The target is a metallophosphoesterase from Sulfolobaceae.

Target sequence: MQVVGLGDVECPQHIINFKGILGEMEGITARKYLETNNLIITKLLDLSSDFSTPFVIVHEPPYGVGTGKILNVNVGSRLTRSRILAYRPKVVFHGHSEVQREVYFNETKVISIGSGFLGQFVIYQGEGKYIYINLND

Starting binder: QKKIDSYILFINLKIRKIKEPYKKEVTVKTEDFSLRITQEATKEGGKWRFRLTIEFSDGSKSIFYSTVNVQ

Structure prediction before any mutation:
Amino acid sequence: MQVVGLGDVECPQHIINFKGILGEMEGITARKYLETNNLIITKLLDLSSDFSTPFVIVHEPPYGVGTGKILNVNVGSRLTRSRILAYRPKVVFHGHSEVQREVYFNETKVISIGSGFLGQFVIYQGEGKYIYINLND
Amino acid sequence: QKKIDSYILFINLKIRKIKEPYKKEVTVKTEDFSLRITQEATKEGGKWRFRLTIEFSDGSKSIFYSTVNVQ
Repeated sequence: MQVVGLGDVECPQHIINFKGILGEMEGITARKYLETNNLIITKLLDLSSDFSTPFVIVHEPPYGVGTGKILNVNVGSRLTRSRILAYRPKVVFHGHSEVQREVYFNETKVISIGSGFLGQFVIYQGEGKYIYINLND
Repeated sequence: QKKIDSYILFINLKIRKIKEPYKKEVTVKTEDFSLRITQEATKEGGKWRFRLTIEFSDGSKSIFYSTVNVQ
């Protein structure tokens, strides 16, 4: 099974079959590892991080949608929000949140995958299909 | 079944402060696959280690490790 990180994954070198997108706070060592090994992706299967396909992966939640929460504080990116409004993807998966949640923002389904540290994961099955996993449920 | 080889596990894994050991496990079963996810934190030499293990029950295994020293 391929593992895809949605940014800010610590020690990616310890994760077998890892690829990902960059977050805002990658350490220099982690960033260099991903770059040197060509593990940073823009497209994989029917997913894109450049909004070129209907199924999108990004690091940051869109501002003001309610899917981004860290230490019980709402977080969000105005850039992510603007790109969703411009490109109108069908589904957006994002990281940078401690809540596993889905919300419609207009016709776009916005999905926070949650935090792996909190036992929260998503399996993507292709064609916009997915499964939530939570070790605490 | 080879269908599972086209699936993707999305991960966001920023390790925060660990204050106690734990082990959590779930078995996920669908029509296409079955898997077991184990998450564990253990204290080793005054540091915390976090481990994530994913196992398939259909006769195939994919074991993923993320070991992070958190201080």

All structures and binding changes here are computed predictions, not measurements.

The first mutant gives the binder valine in place of Ile63 and asparagine in place of Ser66, and the prediction is essentially unchanged. Position 63 only grazes the target around Ile16 either way, and Asn66 just brushes target Glu10 and Cys11. The starting design remains the running best.

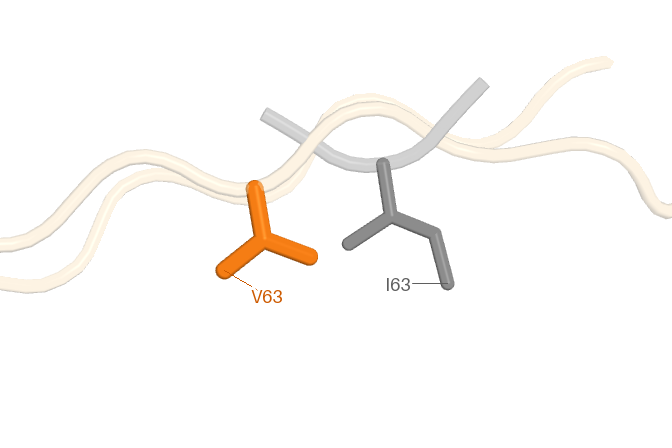
Valine in place of Ile63, with the old binder overlaid on the new pose: old side chain gray, new orange, and target residues blue, though none is near enough to appear here. In every panel, a dashed line is a polar contact in that particular model; some don't hold up in repeat predictions, and the text doesn't count them.

Tyrosine in place of Leu9, alanine in place of Leu13, lysine in place of Arg16 and isoleucine in place of Phe64 together give a large predicted loss. The binder can no longer be placed reliably, so no single swap can be blamed. Leu9 normally lies against target Met1 and Phe121, where tyrosine might be crowded.

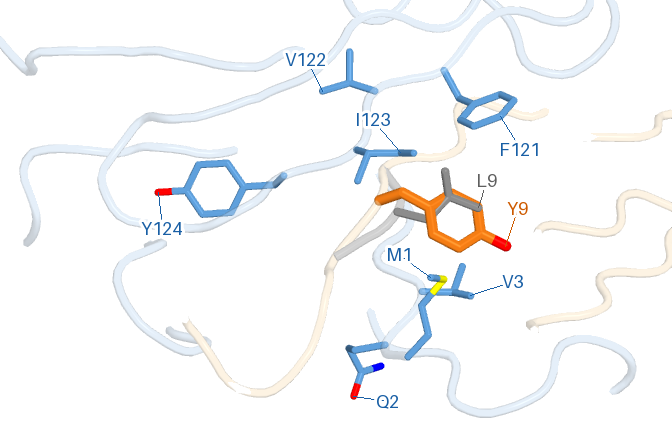
Tyrosine in place of Leu9, near target Met1, Val3, Phe121 and Ile123.

A mutant with lysine in place of Leu13, asparagine in place of Lys14, serine in place of Asp32 and leucine in place of Thr67 comes out behind in the prediction. Position 13 shifts its backbone hydrogen bonding from target Glu10 to Gly7, Gly116 and Phe117, and binder Ile15 loses its bond to Glu10. This rearrangement may cost more than Leu67 gains against target His14.

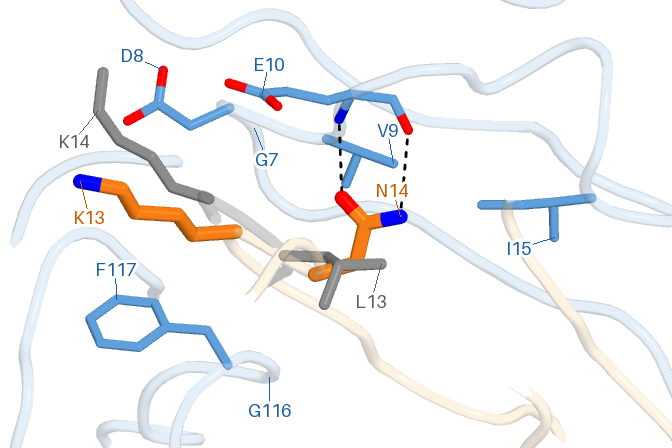
Lysine and asparagine in place of Leu13 and Lys14, beside target Gly7 through Glu10 and Phe117.

Proline in place of Leu13, alone, is predicted to weaken binding. It meets target Val9 but gives up contact with Gly116 and Phe117 and the backbone bond to Glu10. Its rigid ring and missing amide hydrogen plausibly suit this loop poorly.

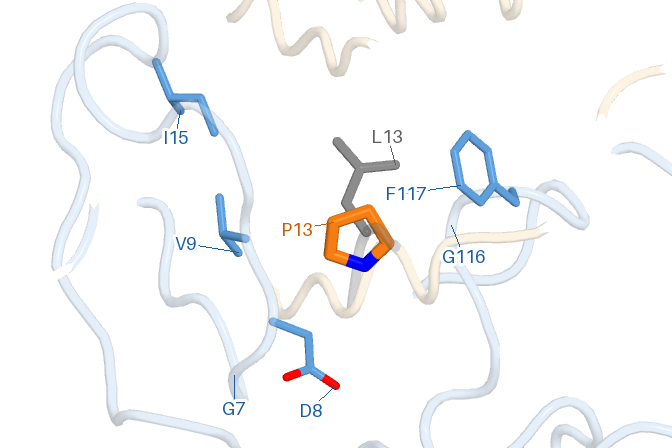
Proline in place of Leu13, with target Val9, Gly116 and Phe117.

Valine in place of Ile63, now by itself, comes out about level in the prediction. It trades a glancing contact with target Ile16 for one with His14, suggesting this side chain matters little. The swap is not kept.

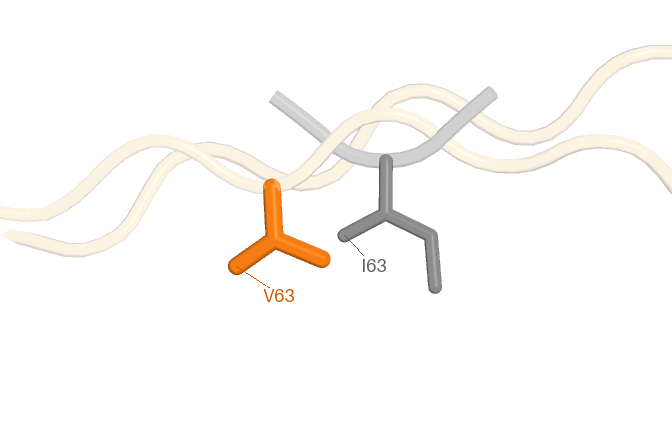
Valine in place of Ile63, with the old binder overlaid on the new pose and no target residue in range.

Valine in place of Phe10 is predicted to destabilize the complex. From the binder's first strand, Phe10 reaches into a hydrophobic pocket that includes target Val4, Leu47, Ile57, Phe93, Ile113 and Tyr124. Valine keeps the backbone bond to target Val122 but rests only against Leu6 and Ile113, probably leaving the pocket underfilled.

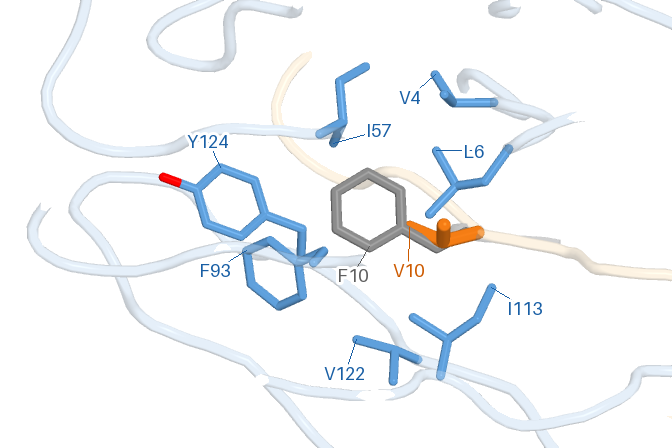
Valine in place of Phe10, among target Leu6, Phe93, Ile113 and Val122.

With phenylalanine in place of Leu52, the binder falls far behind in the prediction and has no dependable placement. Leu52, on the fourth strand, sits against target Phe121, and there may be no room for another ring.

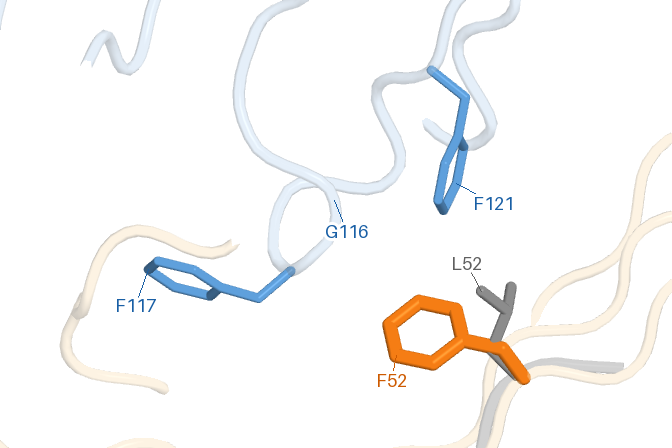
Phenylalanine in place of Leu52, near target Gly116, Phe117 and Phe121.

Arginine in place of both Lys14 and Gln39 brings a predicted gain. Where Lys14 only skims the surface, Arg14 reaches from its loop to form salt bridges with target Asp8 and Glu24 and lean on Ile70. On the third strand, Arg39 hydrogen-bonds to the target backbone at Phe117 instead of Gly116 and adds a salt bridge to Asp137. Both match positive charge to acidic groups, though their contributions cannot be separated. This becomes the running best.

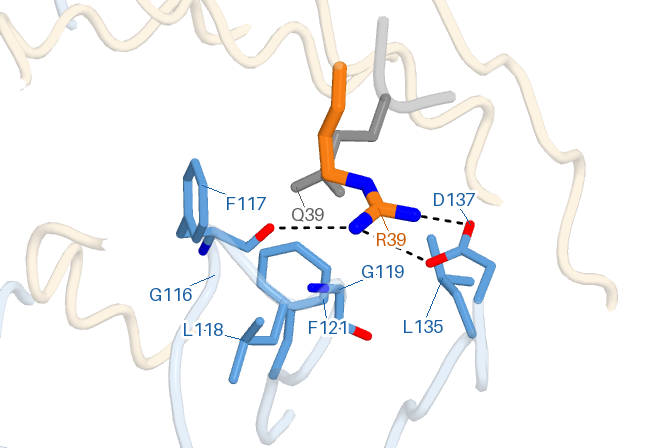
Arginine in place of Gln39, with target Gly116, Phe117, Gly119 and Asp137.

On that background, glutamine in place of Phe10 is predicted to weaken binding severely. No trustworthy arrangement emerges, but burying a polar amide in the hydrophobic pocket is a likely cause.

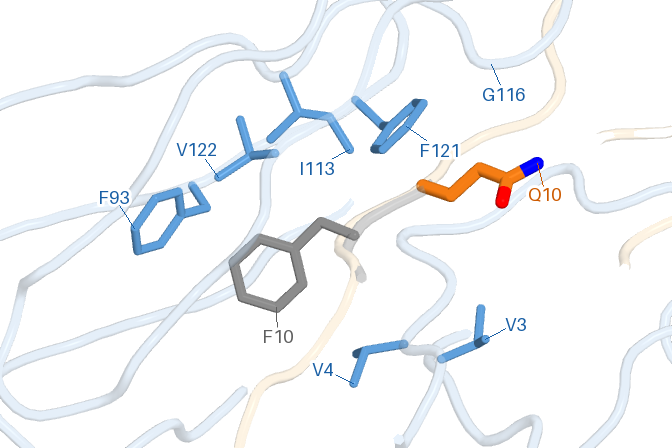
Glutamine in place of Phe10, among target Val4, Phe93, Ile113 and Val122.

Methionine in place of Lys24, valine in place of Ile37, tyrosine in place of Phe50 and asparagine in place of Leu52 produce a large predicted loss. The new contacts are uncertain. In the running best, Lys24 bonds to the backbone of target Asp137, while the other three cover target Phe117, Phe121 and Leu135. Smaller or more polar residues may cover that greasy patch badly.

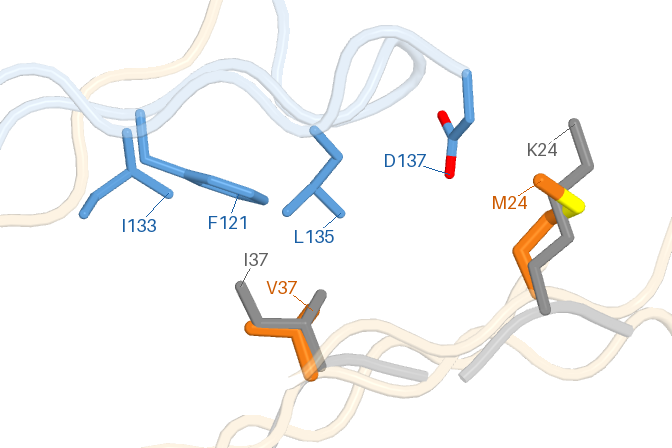
Valine and methionine in place of Ile37 and Lys24, overlaid on the earlier pose near target Phe121, Leu135 and Asp137.

Another mutant carries isoleucine in place of Tyr7, methionine in place of Leu9, tyrosine in place of Leu13 and alanine in place of Arg14, and it comes out far behind in the prediction. Alanine cannot make Arg14's salt bridges to target Asp8 and Glu24, but with several swaps and no settled pose, that is only one possible explanation.

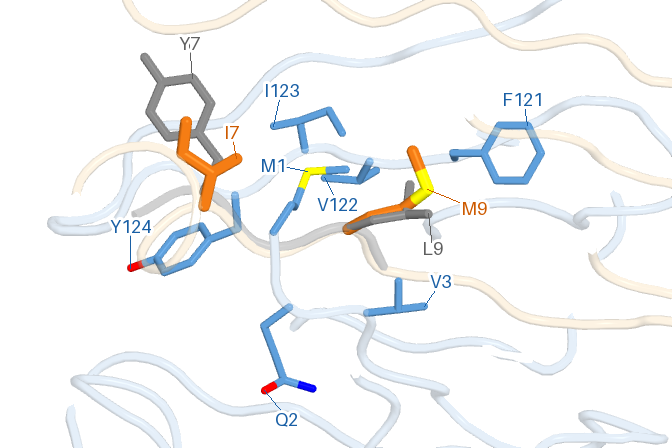
Methionine and isoleucine in place of Leu9 and Tyr7, near target Met1, Phe121 and Ile123.

Arginine in place of Leu9 is predicted to destabilize the complex greatly, leaving the binder's position unresolved. Leu9 pairs its backbone with target Gln2 and Val4 and tucks its side chain among Val3, Phe121 and Ile123, presumably a hostile setting for a charge.

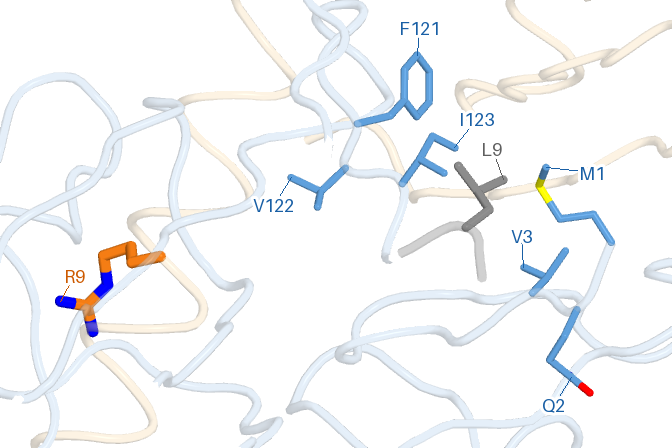
Arginine in place of Leu9, overlaid on the earlier pose beside target Val3, Phe121 and Ile123.

Isoleucine in place of Phe10 comes out ahead in the prediction. It lets go of target Val4, Leu47 and Ile57, picks up Leu6, and keeps Phe93, Ile113, Val122 and Tyr124. With one more carbon than valine, it reaches aromatic walls that valine misses, so fit seems to matter more than bulk. Nearby, binder Asn12 gains a hydrogen bond to the backbone of target His96, although binder Arg16 loses its salt bridge to target Glu98. Ile10 joins Arg14 and Arg39 in the running best.

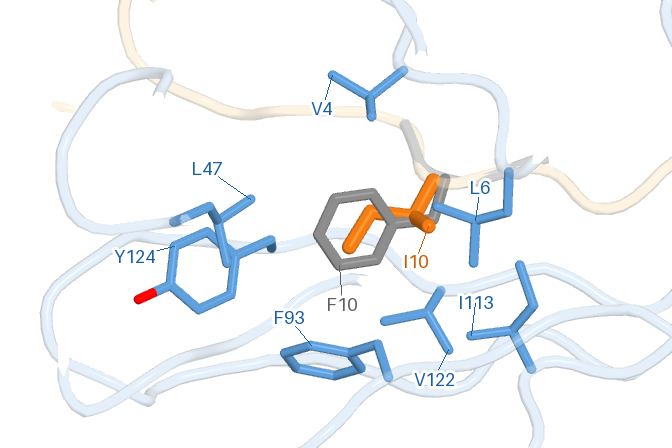
Isoleucine in place of Phe10, among target Leu6, Phe93, Ile113 and Tyr124.

Leucine in place of Ile10, with glutamine back in place of Arg39, gives a large predicted loss. Leucine stays in the pocket but exchanges target Leu6 for Val4, glutamine forfeits the salt bridge to target Asp137, and binder Asn12 loses its bond to target His96. Either swap, or both, could be responsible.

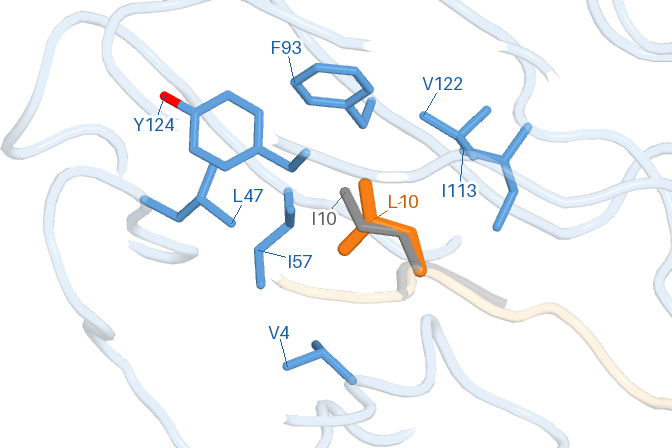
Leucine in place of Ile10, among target Val4, Phe93, Ile113 and Tyr124.

Phenylalanine in place of Leu9, methionine in place of Ile10, aspartate in place of Arg16 and isoleucine in place of Thr67 are together predicted to weaken binding. Phe9 keeps leucine's partners, while Met10 trades target Leu6 for Leu47. Asp16 brings a negative charge close to target Glu98, and position 67 loses its backbone bond to target Glu10. Repulsion is a reasonable suspect, but it is not tested alone.

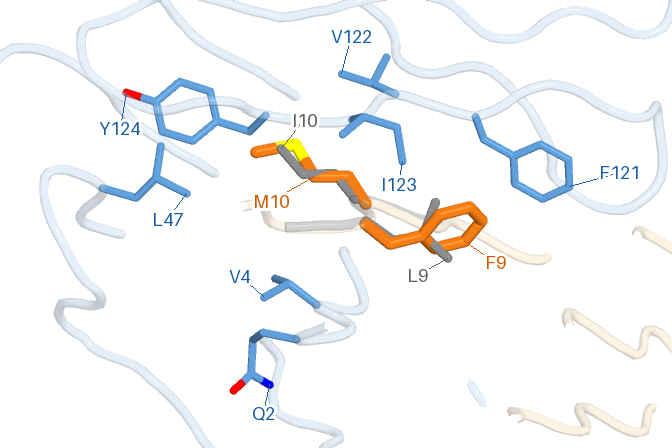
Methionine and phenylalanine in place of Ile10 and Leu9, with target Leu47, Phe121 and Tyr124.

With phenylalanine in place of Tyr7 and valine in place of Leu35, the predicted loss is large. Phe7 still lies against target Ile123 and Gln125 and adds Met1, while Val35 gives up only faint contacts. Binder Asn12 loses its hold on target His96 and Gly114, but these modest changes do not readily explain so big a drop.

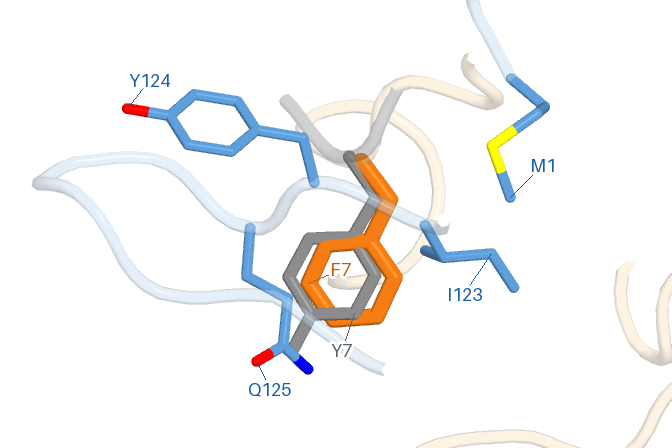
Phenylalanine in place of Tyr7, beside target Met1, Ile123 and Gln125.

Proline in place of Ile4, leucine in place of Tyr7, histidine in place of Arg16 and lysine in place of Val26 are predicted to strengthen binding. Leu7 keeps target Ile123 and Gln125 and adds Met1, though Phe7 does the same in a losing mutant. His16 stays against target Ile70 and Leu71 and adds a hydrogen bond to Glu98. Position 4 still has no steady partner, and position 26 still meets target Leu135. No swap can be credited alone, and all four are carried forward.

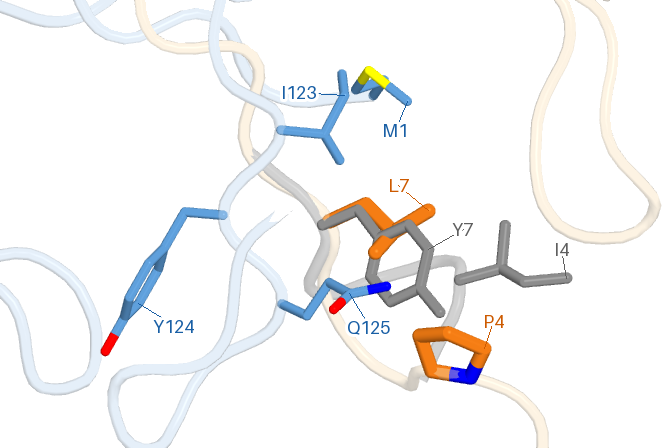
Leucine and proline in place of Tyr7 and Ile4, with target Met1, Ile123 and Gln125.

This last mutant is the best overall and comes out far ahead of the start in the prediction. It carries Pro4, Leu7, Ile10, Arg14, His16, Lys26 and Arg39.

Final binder: QKKPDSLILIINLRIHKIKEPYKKEKTVKTEDFSLRITREATKEGGKWRFRLTIEFSDGSKSIFYSTVNVQ

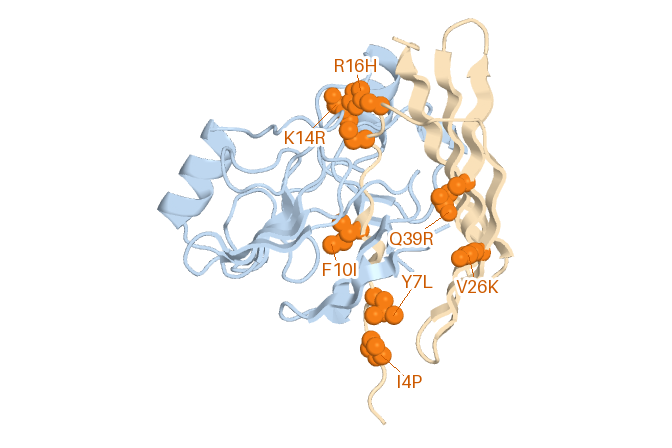
The final complex, with the target pale blue, the binder pale orange and side chains changed from the start as orange spheres.

Against this target, the predictions favor a strand, binder residues 8 to 11, whose backbone pairs with target Gln2, Val4 and Leu6 on one side and Val122 and Tyr124 on the other. Its side chains are best kept hydrophobic and closely fitted, with leucine at position 9 and isoleucine at position 10. Binder Ile37, Phe50 and Leu52 extend this nonpolar contact over target Phe117 and Phe121.

Around that core, the predictions favor polar partners: Asn12 bonding to the target backbone, arginines at binder positions 14 and 39 facing target Asp8 and Asp137, and a hydrogen-bonding residue at position 16 facing target Glu98. The case for those last three comes from combined swaps. The clearest things to avoid in the binder, each tested alone, are arginine at 9, a polar or undersized residue at 10, proline at 13 and a bulky ring at 52.